# Side-chain choices in a minibinder against an ArpU family regulator

The target is an ArpU family phage transcriptional regulator from Pediococcus: MAKYDEVARVLKQVPRLKRIAGKRLTDLRSPSPDGMPHGNGVEVDERIIGRLDAQKELENIMFCLSFLRDDYQQILLKKYMTADKQTDIAIAMDLGISDGTLYRWQSKALQEFKEAYYGY

The starting design is a 79-residue minibinder: MKEVRKVLRKALHELRQEFLDGMDSIKRRVLEAFGDDEDDPRAAAILAALEAIFNEYNRAHKAVYRAIRALDEEDEDDD

In silico complex, binder last:
């Protein structure tokens, strides 16, 4: 729904945030004596800052999601928060609910997440 | 009652943002103090302790959030 476009964009960031947040600082450092940096123009400080920002935002999103019913969490995870997004039909089948129920639960899930994430 | 709930949730949200900013600042200072070497045992121990503080805050925050949300149950129109 257009009403929840902003909230959906927040949830859709999760796969990217997981990828960035999962990188360790040791993964970013090559052995120094023989290593030529291959990160074109990217400084180590910028990569560390980006990883910390991603960790912070990912943790905040997952924290807010934890307030929802398990069914609602699964809808948002499957529809928005994975790289391999599922169709509405597939999600409804996995949950054993009708398309109409999925639509109503999705709307409630988005509203509850919005209230947790923005405070209103 | 709905305006009271909104005011309290907004205040709780603002407190969480201040907490997150402080945690981020401490994490950055720890990494800088040890040359951005998160494998340094001293840095790793401090970062692990920060995660424990973060987890305790989240637990308490969730309890308060749910108490504020309960103020709105009489207006709830769910099924």

The site on the target is mostly helical. It includes aliphatic residues (L25, I48, I49, L52), aromatic residues (F63, F67, Y118) and charges of both signs (R24, D45, R51, K56, E112). The binder has two helices joined by a loop, and at the start it cannot be confidently placed on the target.

All structures and effects here come from comparing computed models of the interface, and none is measured. Each variant is built from and compared with the best design so far, called the reference. Mutations always refer to the binder.

## 1. K6R and F54Y

With no reliable pose to assign contacts to either original residue, what do K6R in helix 1 and F54Y in helix 2 do?

The pair is predicted to be neutral and is not kept. R6 finds no lasting partner and Y54 only grazes target E59, so these conservative changes seem to add little to the interface.

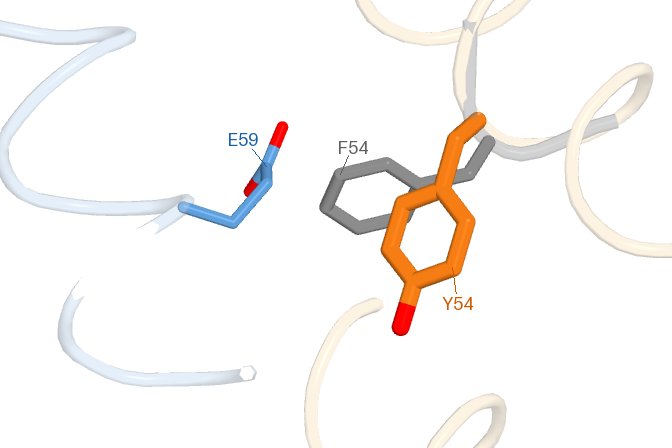
F54Y beside target E59, with the old side chain in gray, the new one in orange and the target's residues in blue. The close-ups each come from a single predicted structure, whose polar contacts are dashed; the text counts only contacts that most of the models share.

## 2. R9L and F54E

R9L removes a charge from helix 1, and F54E adds one to helix 2. Neither old residue has defined contacts. How does the variant compare?

The predicted effect is neutral, and the reference stays. The binder's placement remains uncertain, leaving no contacts to interpret.

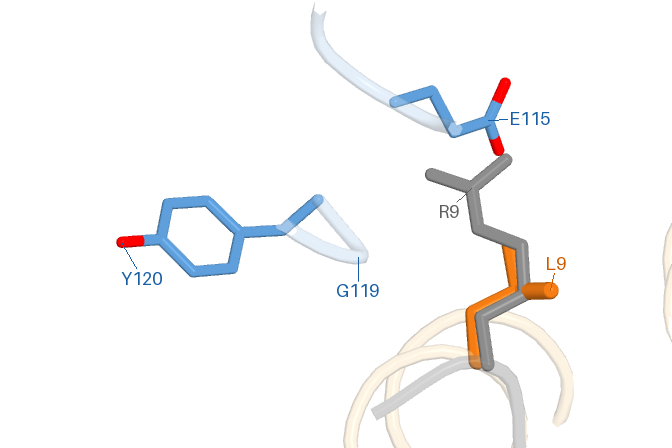
R9L with target E115, G119 and Y120.

## 3. R9F and L31A

What happens when helix 1, still without known partners, gains a ring through R9F and loses hydrophobic bulk through L31A?

This variant is predicted to be deleterious. It has no dependable pose either, so contacts cannot explain the decline.

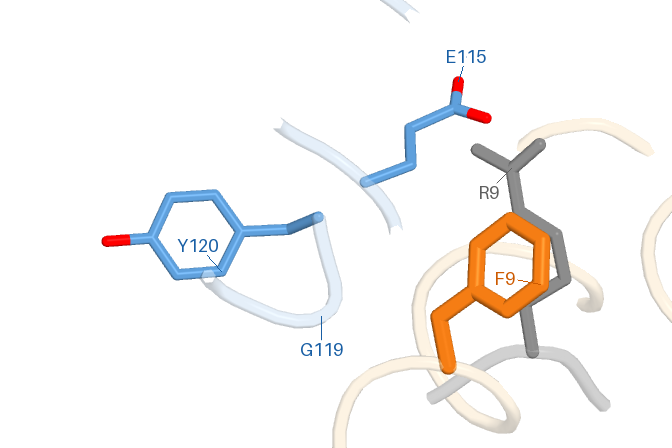
R9F with target E115, G119 and Y120.

## 4. R28Y and E32K

R28Y trades a positive charge for an aromatic ring, and E32K reverses a charge one turn further along helix 1. The old contacts are unknown. What follows?

Together they are predicted to be strongly beneficial, and both enter the reference. The binder now takes a defined position, with Y28 against target I48 and I49 and K32 forming a salt bridge to target D45. The ring plausibly covers the isoleucines well, while lysine attracts an aspartate that glutamate would repel. Their separate shares are unknown.

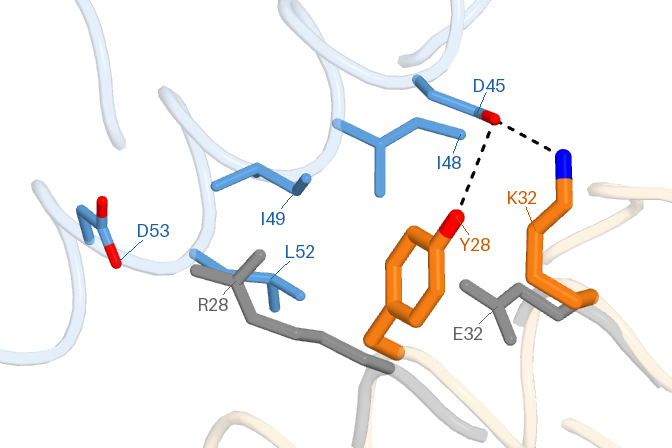
R28Y and E32K with target D45, I48, I49, L52 and D53.

## 5. D36I and H61F

Loop residue D36 touches target I48 and lies near the like-charged D45, while H61 in helix 2 rests on target F63. Do the hydrophobic replacements D36I and H61F help?

They are predicted to be deleterious. F61 keeps the F63 contact, but I36 leaves I48 and merely brushes target T26 and R29. Binder L31 does gain contacts with target I48 and L52. The branched isoleucine may fit the loop poorly, though H61F could also be responsible.

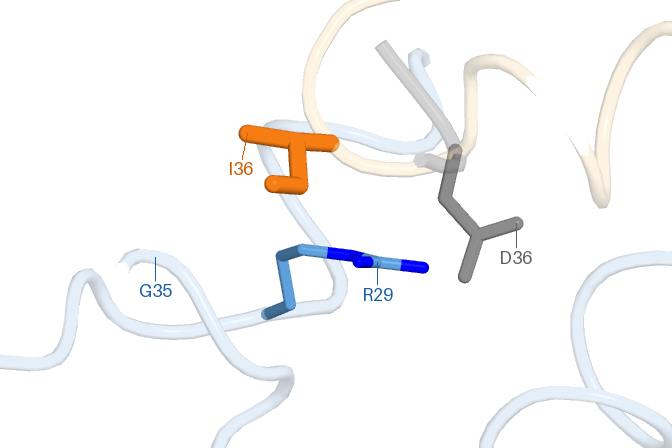
D36I with target R29 and G35, the old binder superimposed on the new pose.

## 6. R9H and K62L

R9 in helix 1 skims target G119. K62 in helix 2 lies against target F63 and F67 and hydrogen-bonds to S66. What is the effect of R9H with K62L?

The combination is predicted to be deleterious. H9 has only faint contact with target E115 and G119. L62 retains both phenylalanines but has no polar tip for S66, suggesting that lysine contributes through its amine as well as its hydrocarbon stem.

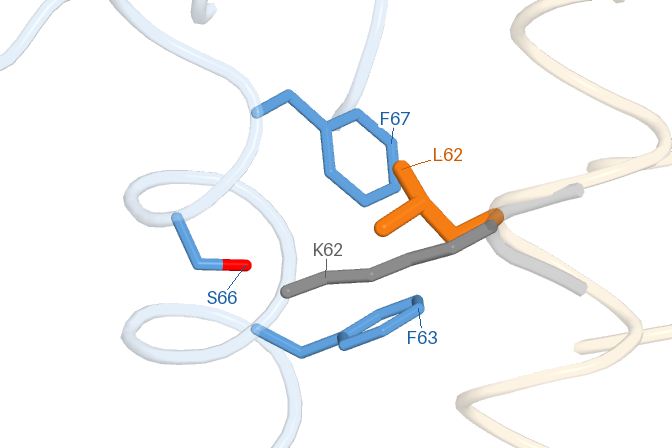
K62L with target F63, S66 and F67.

## 7. K27H and Y28F

In helix 1, K27 leans on target L52, and Y28 covers target I48 and I49. How do K27H and Y28F fare?

They are predicted to be deleterious, although H27 keeps L52 and F28 touches target D45, I48, I49 and L52. The contacts offer no clear explanation. Either the tyrosine hydroxyl or the long, charged lysine may matter.

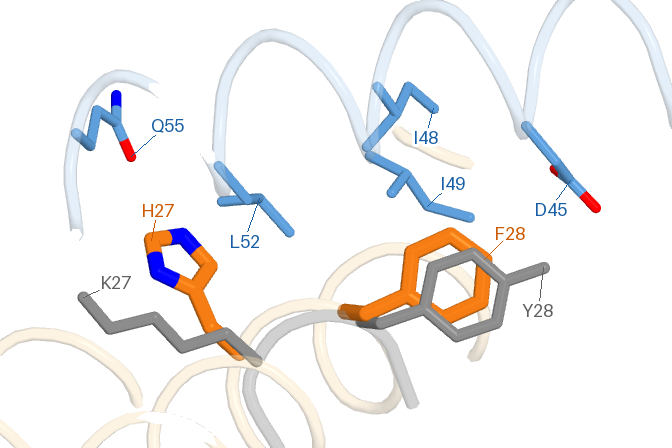
Y28F and K27H with target D45, I48, I49, L52 and Q55.

## 8. H13N and E38A

H13 in helix 1 hydrogen-bonds to the backbone of target Y117 and touches Y118 and G119. Loop residue E38 rests on target L25, hydrogen-bonds to its backbone and forms a salt bridge with R51. What comes of H13N and E38A?

The predicted result is deleterious. N13 finds backbone hydrogen bonds at target A116 and Y118, whereas A38 only grazes target T26. Binder R9 and K32 gain some packing, but the salt bridge from binder D24 to target K56 disappears. Losing the glutamate's polar contacts is a plausible cost, though H13N may contribute.

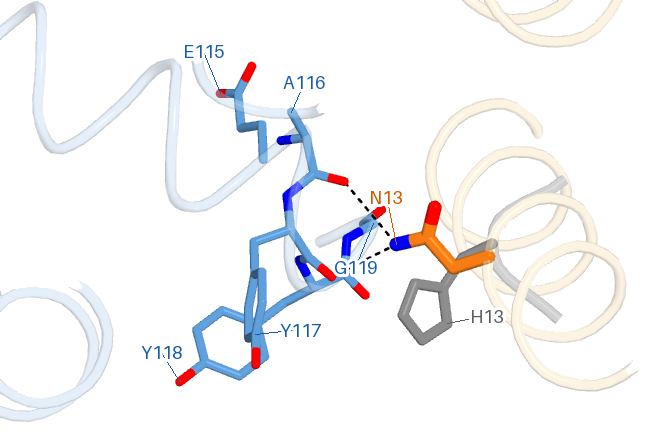
H13N with target E115, A116, Y117, Y118 and G119.

## 9. K27A and K62Y

K27A shortens the helix 1 lysine on target L52, and K62Y replaces the helix 2 lysine that meets target F63, F67 and S66. How does the design respond?

This variant is predicted to be strongly deleterious. A27 still touches L52, but Y62 keeps only F67. A rigid ring probably cannot reach the same partners as a flexible lysine, and trimming K27 may add to the loss.

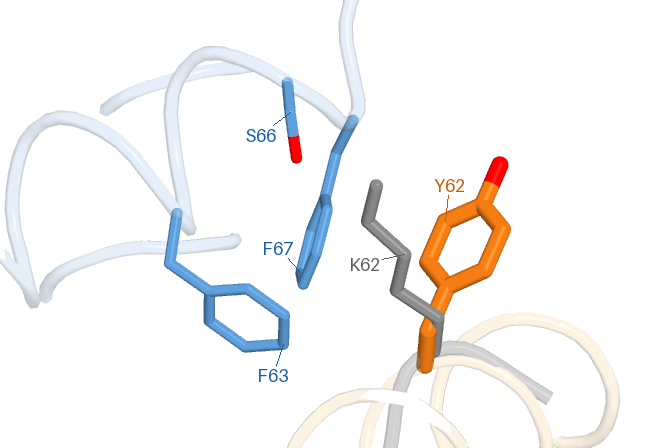
K62Y with target F63, S66 and F67.

## 10. L20E and K27Y

Along helix 1, L20 sits against target K56 and N60, and K27 against target L52. What do L20E and K27Y bring?

The pair is predicted to be strongly deleterious, and the binder can no longer be placed reliably. Burying a charge at position 20 could be costly even beside a lysine, or Y27 could crowd the interface, but there are no contacts to check either idea against.

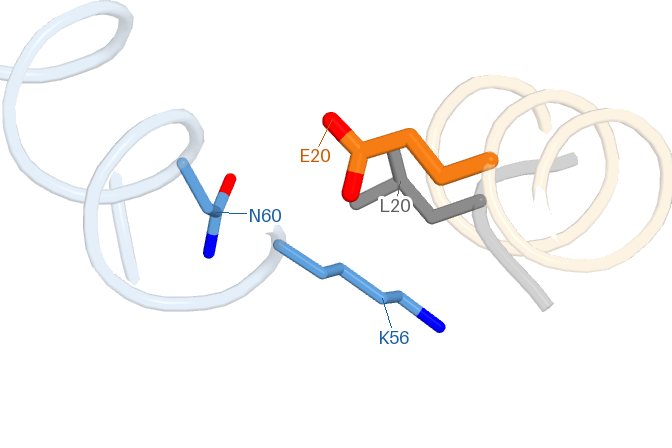
L20E with target K56 and N60.

## 11. D36A and F54M

D36 in the loop touches target I48 close to the negative D45, and F54 in helix 2 lies on target E59. What is expected from D36A and F54M?

They are predicted to be beneficial, and the variant becomes the reference. A36 stays on I48, while M54 scarcely reaches E59. Binder L31 gains packing with target I48 and L52, and binder K32 with target D45. Alanine may relieve charge repulsion while fitting where isoleucine did not, although its effect is not separated from that of F54M.

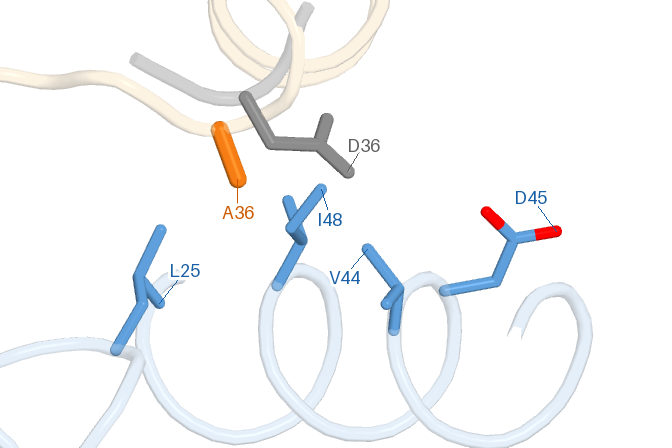
D36A with target L25, V44, D45 and I48.

## 12. E38M and K62M

E38 ties the loop to target L25 and R51, and K62 links helix 2 to target F63, S66 and F67. Can methionine serve at both positions, as E38M and K62M?

The exchange is predicted to be strongly deleterious. M38 touches only target T26, and M62 keeps the phenylalanines without bonding to S66. Binder K32 and A36 also lose target I48, and binder D24 loses its salt bridge to target K56. A long side chain apparently cannot stand in for the missing charged groups.

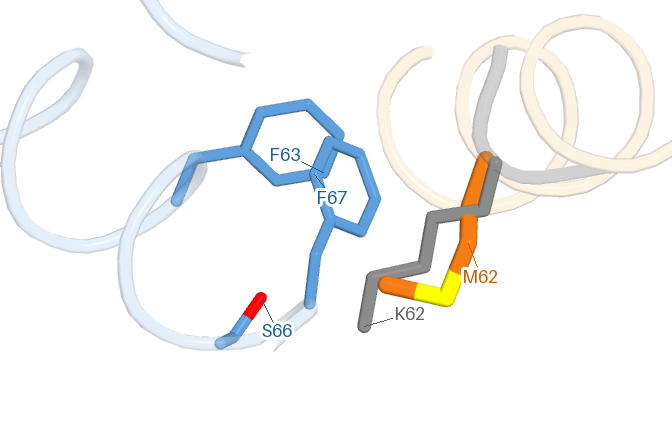
K62M with target F63, S66 and F67.

## 13. R9Q and E38P

In this reference, R9 of helix 1 forms a salt bridge with target E115, and loop residue E38 holds target L25 and R51. Where do R9Q and E38P leave the design?

Their joint effect is predicted to be deleterious. Q9 hydrogen-bonds to the backbone of target E115 and touches G119, while binder R69 takes up a salt bridge to E115. P38 lies against target L25 and T26 but supplies neither of the glutamate's polar interactions, which may explain the decline.

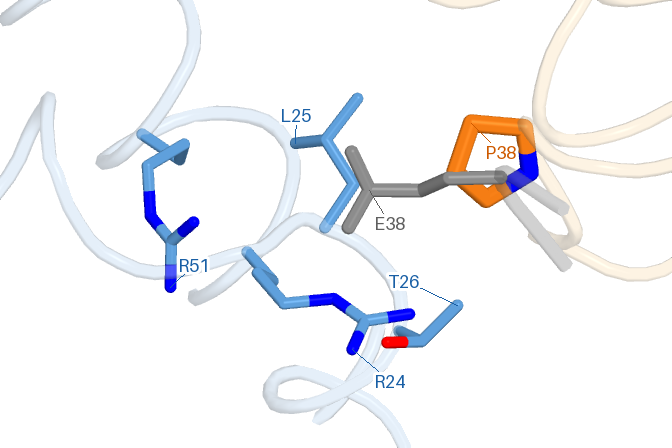
E38P with target R24, L25, T26 and R51.

## 14. L31R and R69Y

L31 in helix 1 nestles among target L25, I48 and L52, and R69 in helix 2 pairs with target E112. What results from L31R and R69Y?

The variant is predicted to be strongly deleterious and has no trustworthy pose. Forcing a charge into an aliphatic patch is a likely cause, although tyrosine also cannot preserve the salt bridge to E112.

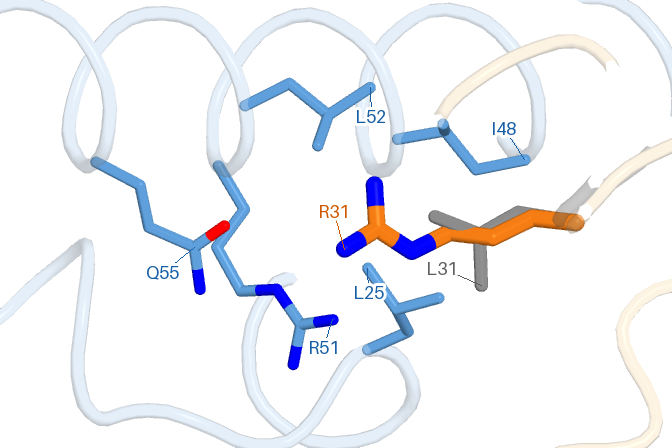
L31R with target L25, I48, R51, L52 and Q55, the variant superimposed on the earlier design's pose.

## 15. E38I and Y65F

Y65 in helix 2 contacts target F67 and A116 and hydrogen-bonds to the A116 backbone. Loop residue E38 engages target L25 and R51. How do E38I and Y65F perform?

A strongly deleterious effect is predicted. F65 keeps its packing without the hydrogen bond, and I38 meets only target T26. Binder K32 and A36 come off target I48, and the salt bridge between binder D24 and target K56 breaks. The same losses accompany E38M, suggesting that E38 helps seat this whole region.

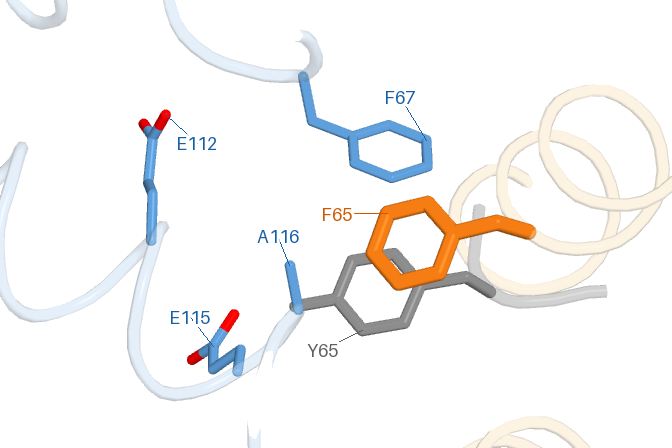
Y65F with target F67, E112, E115 and A116.

## 16. K32R and R69K

K32 in helix 1 touches target I48 and D45, forming a salt bridge with the latter, and R69 in helix 2 pairs with target E112. Do the charge-preserving K32R and R69K make a difference?

They are predicted to be neutral and are not carried forward. R32 reproduces the lysine's contacts, while K69 has no stable partner. Either positive residue seems to suit position 32, and the E112 salt bridge may count for little.

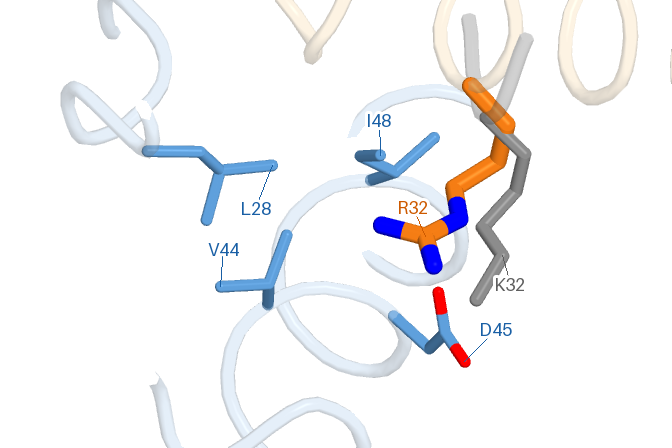
K32R with target L28, V44, D45 and I48.

## 17. D24T and E38F

D24 in helix 1 lies against target L52 and K56, forming a salt bridge with K56 but sitting near the negative D53. Loop residue E38 holds target L25 and R51. What do D24T and E38F do?

This pair is predicted to be deleterious. T24 keeps only L52, and F38 makes no consistent contact. Binder K32 and A36 lose target I48, and binder D39 loses its salt bridge to target R24. A loosened loop is a plausible reason, though threonine's part is unresolved.

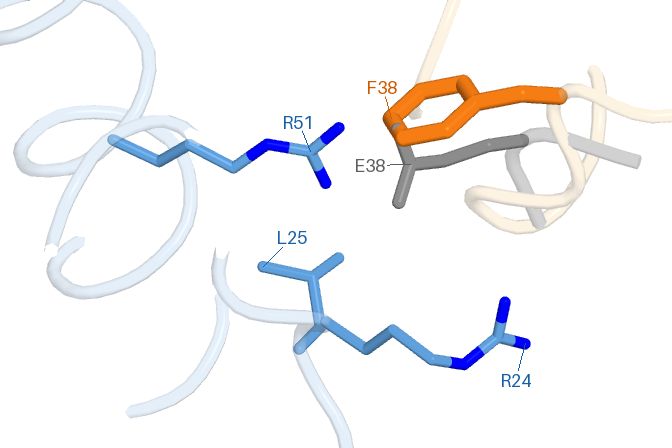
E38F with target R24, L25 and R51.

## 18. D24V and R66F

D24V replaces the helix 1 aspartate that touches target L52 and pairs with K56 near D53. R66F replaces a helix 2 arginine with no regular partner. What is the outcome?

The mutations are predicted to be beneficial, and both are kept. V24 contacts both L52 and K56, F66 reaches target F67, and binder K62 gains a hydrogen bond to the backbone of target S66. Added hydrophobic contact and relief of repulsion from D53 may outweigh the lost salt bridge, but neither mutation can be credited alone.

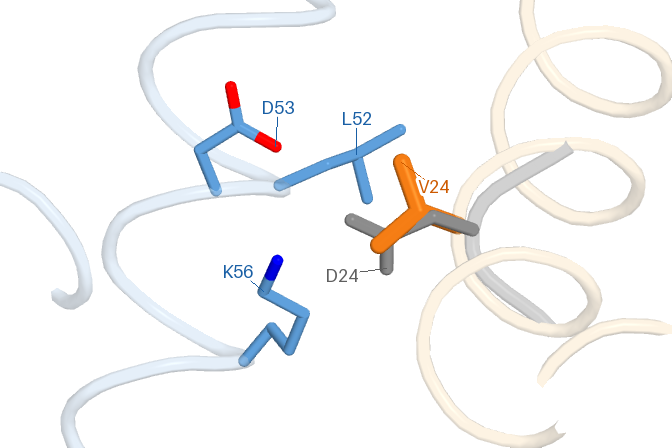
D24V with target L52, D53 and K56.

## What the target wants from a binder

The best design is variant 18, which carries D24V, R28Y, E32K, D36A, F54M and R66F. Relative to the start, this set is predicted to be strongly beneficial, and the interface is modelled with confidence.

Its sequence is: MKEVRKVLRKALHELRQEFLDGMVSIKYRVLKAFGADEDDPRAAAILAALEAIMNEYNRAHKAVYFAIRALDEEDEDDD

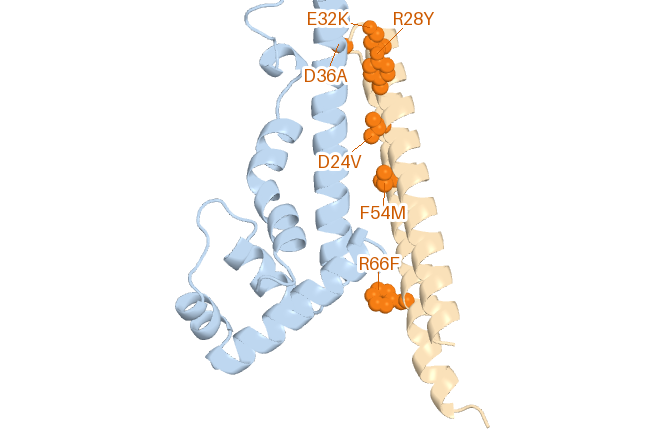
The final complex, with the target in pale blue, the binder in pale orange and side chains that differ from the start as orange spheres.

Because the mutations come in pairs, preferences at single positions are inferences. On helix 1, the predictions favor hydrophobic cover for target L25, I48, I49 and L52, supplied by binder V24, Y28 and L31, with lysine or arginine at position 32 facing target D45. They also favor retaining binder H13, L20 and K27.

In the loop, they favor a small, uncharged residue at position 36 and glutamate at 38, which reaches both target R51 and the L25 backbone. On helix 2, binder H61, K62, Y65 and F66 cover target F63 and F67, with the lysine also bonding to target S66. Binder positions 6, 54 and 69 appear less demanding.

The predictions disfavor charges in place of binder L20 or L31 and acidic residues close to target D45. They also argue against trading a well-placed polar group for hydrophobic bulk: every variant that replaces binder E38 or K62 is predicted to be deleterious.